A helical minibinder against a DUF7793 protein from Leeia

The target was a DUF7793 domain-containing protein from Leeia, possibly a single domain of it. Its site was a largely helical surface of leucines and aromatic side chains, mixed with histidine and arginine and adjoined by a loop.

Target sequence: MRPRVWLGADGIVRVDHGNDPLITLEDIQWAVTRQQELADCPCPVIVFGSGRPSVPPEVKRYLSGPALCGVTSALAYVLEGWYLHHLFRLSLLYNRPQIPCFAFSNEPDAVAWLQRYLTPPARQAG

Starting binder, 65 residues: NKEKELELLEYFYVQFLQLYADIMEDLSKKGDEELRKEVREYAAESLGEMLREIARAKREMEENQ

Co-folded model of the target and the binder:
């Protein structure tokens, strides 16, 4: 299932796989392509997760490899349910991302964390 | 509802255990002692929280029947 991908007014790209997603490598690669079409990269990204996501080993390897370097400045996951946080953080600890990566229980906290990865217009002096 | 909550908690508990076992086996083969320690410490904390929450959910289901 292809995720919904959009650029928010805050300059953060959002990726929503929906509830109980079967996440494929093709869906992730397509989402990365959409991100590059929507935003100047590198840019921060929020990924939403809920229910019982299915994440194959090849997707985990892709996310922990170099593919996102230079594309995503930081990756925040907004996960519904504390149990997803435990499972997801175990996966991230083992499949160590090469970019800053963290999980949150709500979008405002993810946005706050991502602020330092945004380039505000008033601060672009060179 | 509470029955769906318990079902989900137990599902993720099993998924967590399976992932943990696979990770520890792989890290043992790779000899990455530092990450093995980090994973073990995190897993112990997480499993404790999961078991407490499963016990809580079971009690609440029984109280509401």
């Amino acid at each position: 299932m292809r995720p919904r991908v959009w650029l928010g007014a805050d300059g953060i790209v959002r990726v929503d796989h929906g509830n109980d997603p079967l996440i494929t490598l093709e869906d992730i690669q397509w989402a990365v392509t959409r991100q590059q079409e929507l935003a100047d990269c590198p840019c921060p990204v929020i990924v939403f997760g809920s229910g019982r996501p299915s994440v194959p080993p090849e997707v985990k390897r892709y996310l922990s490899g170099p593919a996102l370097c230079g594309v995503t400045s930081a990756l925040a996951y907004v996960l519904e349910g504390w149990y997803l946080h435990h499972l997801f953080r175990l996966s991230l600890l083992y499949n160590r991302p090469q970019i800053p990566c963290f999980a949150f229980s709500n979008e405002p906290d993810a946005v706050a964390w991502l602020q330092r990865y945004l380039t505000p217009p008033a601060r672009q002096a060179g | 509802n509470k029955e769906k909550e318990l079902e989900l908690l137990e599902y993720f508990y099993v998924q967590f255990l399976q992932l943990y076992a696979d990770i520890m086996e792989d890290l043992s083969k790779k000899g990455d002692e530092e990450l093995r320690k980090e994973v073990r410490e995190y897993a112990a904390e997480s499993l404790g929280e999961m078991l407490r929450e499963i016990a809580r959910a079971k009690r609440e289901m029984e109280e509401n029947q």

The binder's first helix ran from target R52 and Y83, past L87 and L90, to Y94. Its second returned along target L93, H86 and W82. All structures and effects on binding were computed, and none was measured. Each design was built from, and compared with, the best design so far.

The first design combined F16L, Y42N and E49G, and the predicted binding call was no change. Binder Y42 had hydrogen-bonded to target H86 and lain against R89, L90 and L93, whereas the shorter asparagine kept only L93. Binder L16 and G49 also lost touch with H86. Those contacts appeared dispensable, perhaps offset as binder A43 met target L90 and M50 met Y83. The starting design was retained.

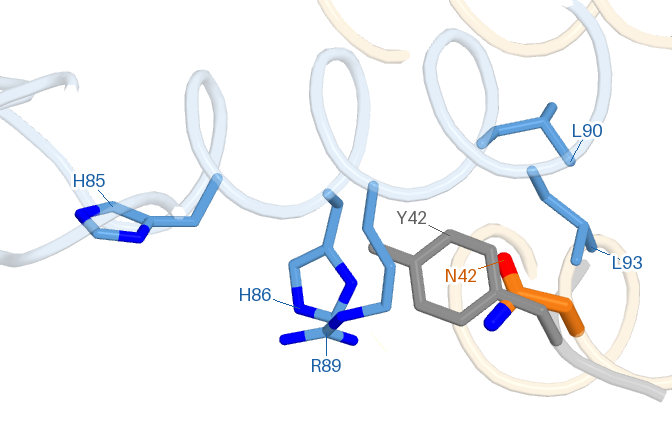
Y42N near target H86, R89, L90 and L93, with the old side chain gray, the new one orange and target residues blue. Throughout, dashed lines are the polar contacts of just the one model drawn; the text counts only contacts that most of the models share.

Y11W with F16Y left the modelled hold on the target about as it was. Binder W11 rested on target R52 as the tyrosine had, and Y16 covered H86, L87 and L90 like the phenylalanine. These aromatic exchanges found no new partners, a few contacts elsewhere lapsed, and neither was kept.

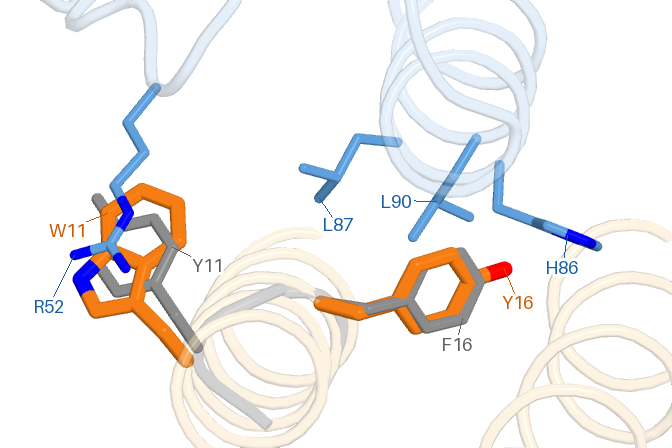
F16Y and Y11W beside target R52, H86, L87 and L90.

The predicted consequence of I23M, K30L and M50V was greatly weakened binding. Binder I23 had sat against target L90 and Y94, K30 had grazed Y94, and M50 had covered W82 and H86. A short, branched valine may have lacked the methionine's reach, but no reliable complex emerged to show which change was responsible.

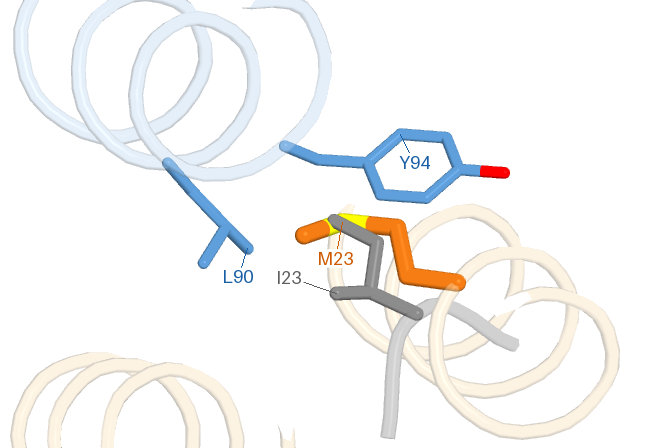
I23M with target L90 and Y94.

Under D26I and S46Y, predicted affinity fell sharply, and the binder could not be placed with confidence. Binder D26 had hydrogen-bonded to target Y94, and S46 to H86. Isoleucine offered no such bond, while a tyrosine may have been too large for the serine's place. Both were discarded.

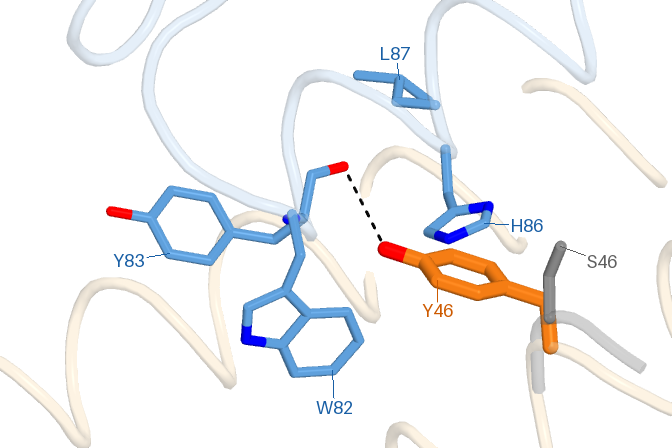
S46Y among target W82, Y83, H86 and L87.

E7N and E49D left predicted binding essentially as it was. Binder position 7 only brushed target R52 in either form. The aspartate, one carbon shorter than glutamate, lost the hydrogen bond to target H86, again suggesting that this bond mattered little. The starting design remained the best so far.

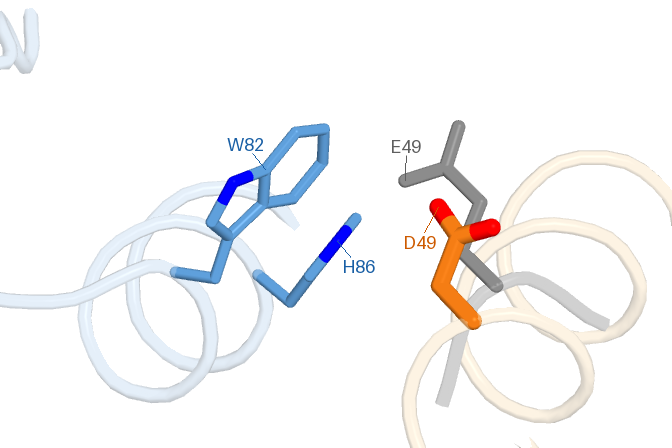
E49D next to target W82 and H86.

For Q15K with Y42F, the predicted call was a gain. Without the hydroxyl, binder F42 gave up its hydrogen bonds to target H86 but kept its ring against R89, L90 and L93. K15 touched target L87 less than the glutamine had. A purely nonpolar ring may have suited the leucines, though the contacts did not explain the gain or divide the credit. Both changes were carried forward.

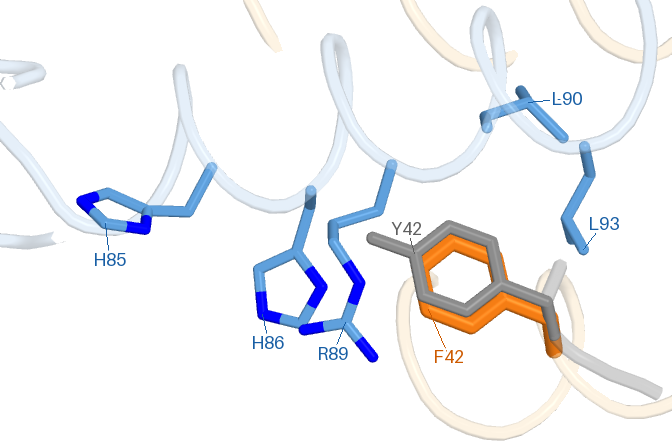
Y42F facing target H86, R89, L90 and L93.

Y20F and L27F loosened the modelled hold relative to this new best design. Binder position 20 still just skimmed target L90, but F27 lost the steady contact that leucine had made with Y94. Farther off, binder L9 left target W82, and E49 and M50 lost contacts with H86, although F42 gained one there. The bulkier ring at 27 may have disturbed the fit, and the pair was dropped.

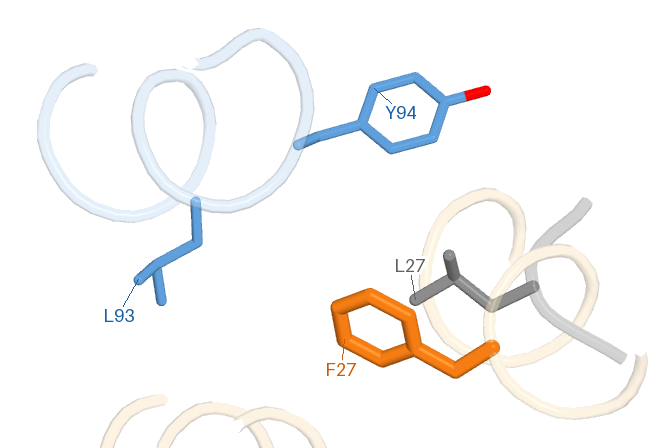
L27F near target L93 and Y94.

L19Y, I23K and D26S had as their predicted consequence far weaker binding, with no dependable bound arrangement. Binder L19 had lain on target L90 and S91, I23 on L90 and Y94, and D26 had bonded to Y94. Placing a large ring and a charge on this mostly nonpolar stretch was plausibly costly, but the three effects could not be separated.

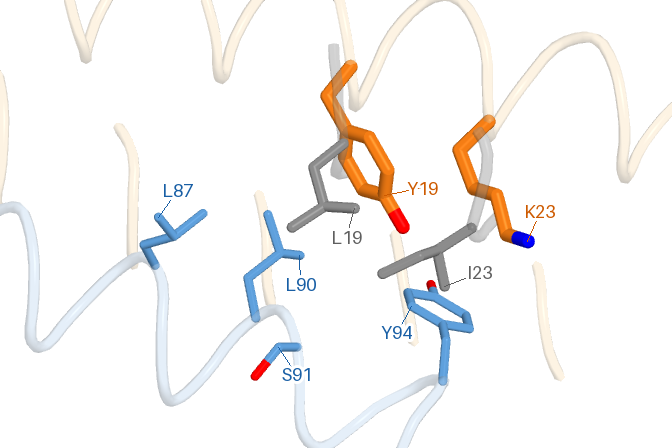
L19Y and I23K along target L87, L90, S91 and Y94.

Under K15S and E38Y, expected affinity dropped steeply, and the position of the binder became uncertain. Binder K15 had only grazed target L87, while E38 had leaned on L93 and formed a salt bridge with R96. The tyrosine removed that charge and added a rigid ring, though the serine could also have contributed.

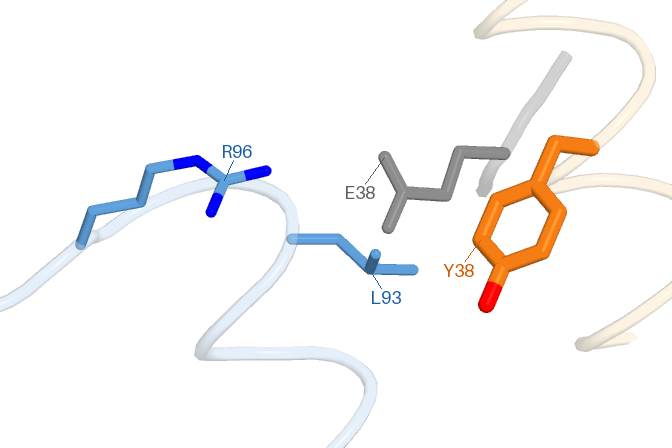
E38Y beside target L93 and R96.

What L19V, L27F and K30R did to predicted binding was weaken it. Binder V19 touched target L87 and L90 in place of L90 and S91. F27 did rest on target Y94 this time, and R30 remained marginal there. The contacts offered no clear cause, but L27F had now appeared in two poorer designs, and none of these changes was kept.

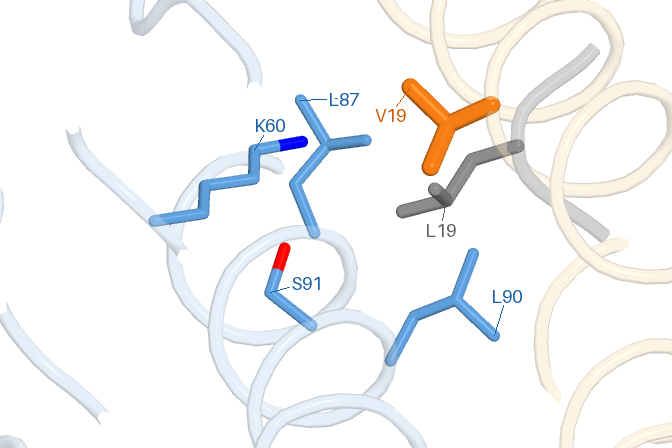
L19V with target K60, L87, L90 and S91.

The computed call for D26M, F42Q and E49L was no real change. Binder M26 lay against target Y94 without a hydrogen bond, Q42 retained only L93, and L49 covered W82 and H86. The aspartate's bond and the ring at 42 thus seemed replaceable, perhaps because the new nonpolar side chains compensated. The best design so far stood.

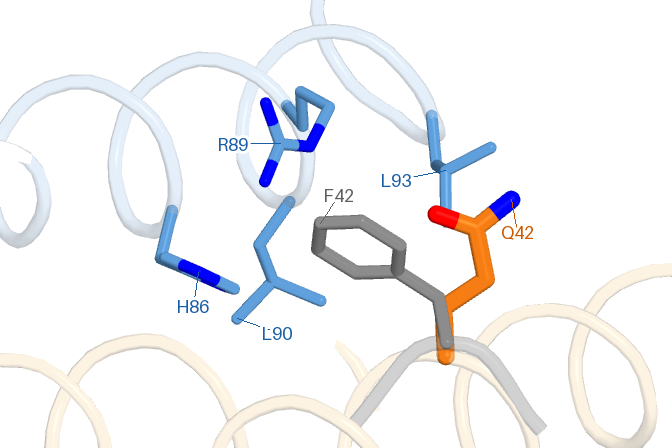
F42Q near target H86, R89, L90 and L93.

F12W, F16I and E38F left the modelled hold far looser, with no credible complex to inspect. Binder F12 had fitted among target R52, Y83, L84 and L87, where tryptophan may have been too large. F16 had spanned target H86, L87 and L90, and isoleucine brought a branch close to the backbone there. As with E38Y, a ring displaced the glutamate that had paired with target R96. Any of these could have mattered.

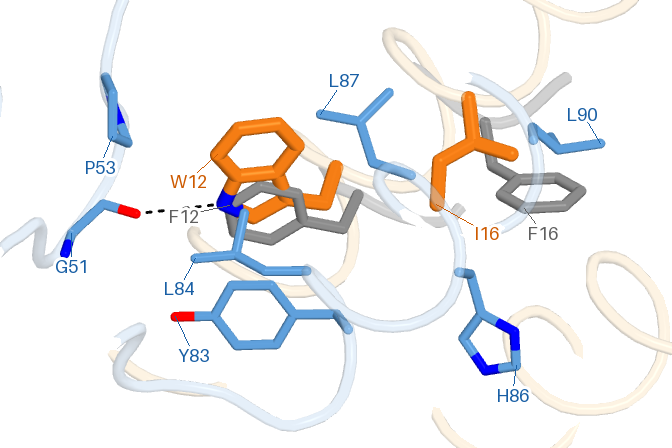
F12W and F16I among target Y83, L84, H86, L87 and L90.

The expected consequence of L8V, Y11L and E53Y was weaker binding. Binder V8 kept target Y83 but no longer reached R52, and L11 hardly met that arginine. Y53 stayed on target W82, as the glutamate had. An arginine's flat, charged end stacks well on aromatic rings, so uncovering R52 was a plausible cause. The changes were set aside.

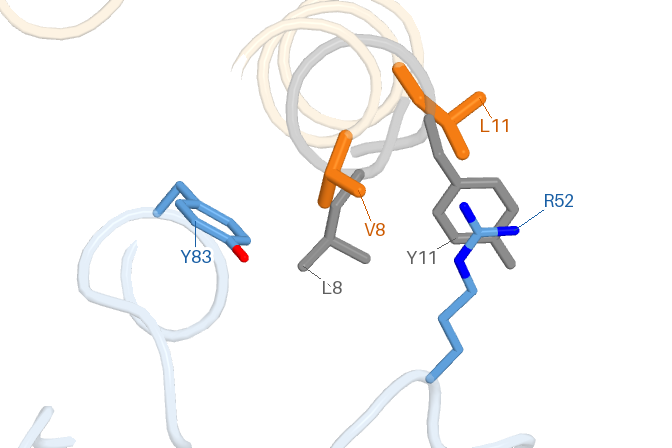
L8V and Y11L beside target R52 and Y83.

Under I23M and E53K, predicted affinity scarcely moved. Binder M23 kept target L90 and Y94, and K53 lay on W82 despite the reversed charge. Elsewhere, gains at target L93 and R96 accompanied losses at R52, W82 and L90. The design was not adopted, but its tolerance of I23M pointed to M50V or K30L in the earlier collapse.

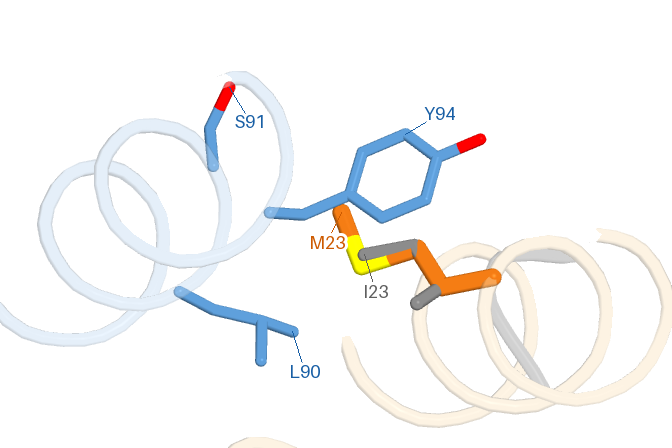
I23M against target L90, S91 and Y94.

L9G, E38M and E53Q strengthened predicted binding. Binder G9 largely withdrew from target W82, while Q53 stayed on that ring and added a hydrogen bond to H86, which E49 released. Binder E5 gained a hydrogen bond to target W82, and E7 a salt bridge with R52. Removing the leucine may have let this end settle differently. Binder M38 gave up the salt bridge to target R96, suggesting that bulk, more than lost charge, was the difficulty with rings there. All three changes were carried forward.

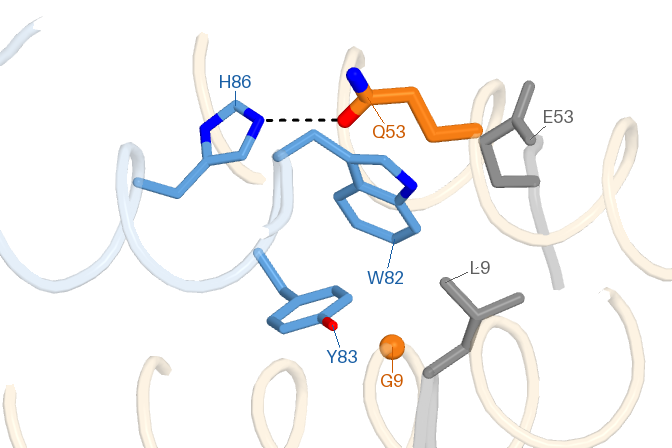
E53Q and L9G around target W82, Y83 and H86.

For F12G, Y20V and Q53K, the predicted call against that improved design was a gain. Binder G12 surrendered nearly all the phenylalanine's contacts, yet Y11 now reached target Y83 and K15 settled on L87. V20 met target L90 more fully than the tyrosine had. K53 kept target W82 but not the bond to H86. Clearing the ring from position 12 may have let its neighbours approach, although no change was tested alone. All three were kept.

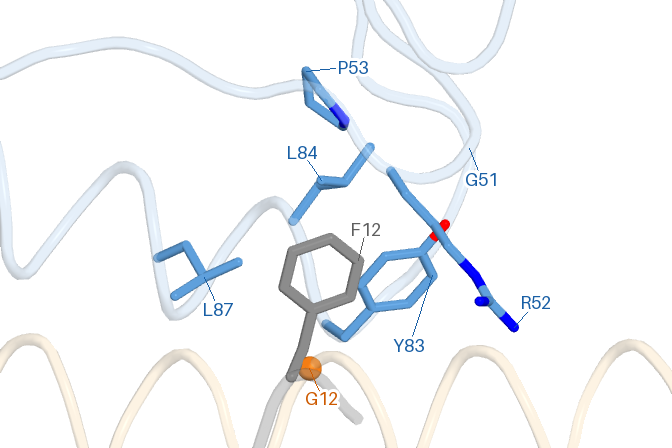
F12G near target R52, Y83, L84 and L87.

This design was the best overall, with a confidently modelled interface and far stronger predicted binding than the start. It carried L9G, F12G, Q15K, Y20V, E38M, Y42F and E53K.

Final binder: NKEKELELGEYGYVKFLQLVADIMEDLSKKGDEELRKMVREFAAESLGEMLRKIARAKREMEENQ

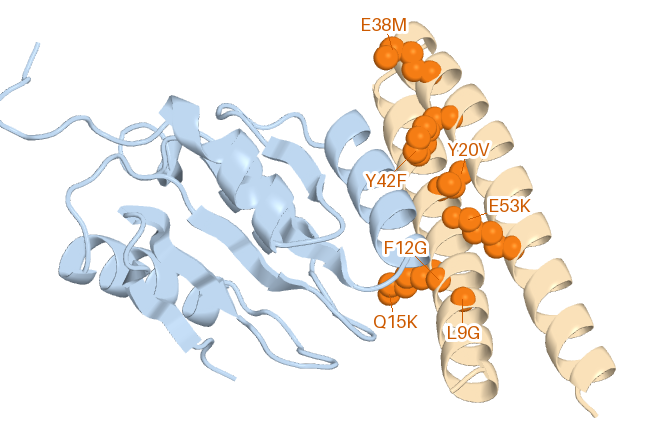
The whole final complex, with the target pale blue, the binder pale orange and side chains that differ from the start as orange spheres.

Taken together, the predictions favored nonpolar cover for the target's leucines and aromatic rings. Binder F16, L19, V20 and I23 surrounded target L90, with I23 and L27 also meeting Y94, while L35, V39 and F42 covered L93. At the other end, binder L8 and an aromatic residue at 11 lay on target R52 and Y83, K15 met L87, and M50, K53 and I54 covered W82. A small serine at binder position 46 hydrogen-bonded to target H86. Binder positions 26, 42 and 49 could forgo their hydrogen bonds, and glycine was accepted at 9 and 12.

The predictions mostly disfavored added bulk: rings at binder positions 19, 27, 38, 46 and 53, and tryptophan at 12. Lysine at 23, valine at 50 and smaller side chains at 8 and 11 also accompanied losses. Since every change came with others, these were cautions about combinations. Overall, the predictions favored side chains sized to lie closely along this surface over larger ones or a greater number of polar bonds.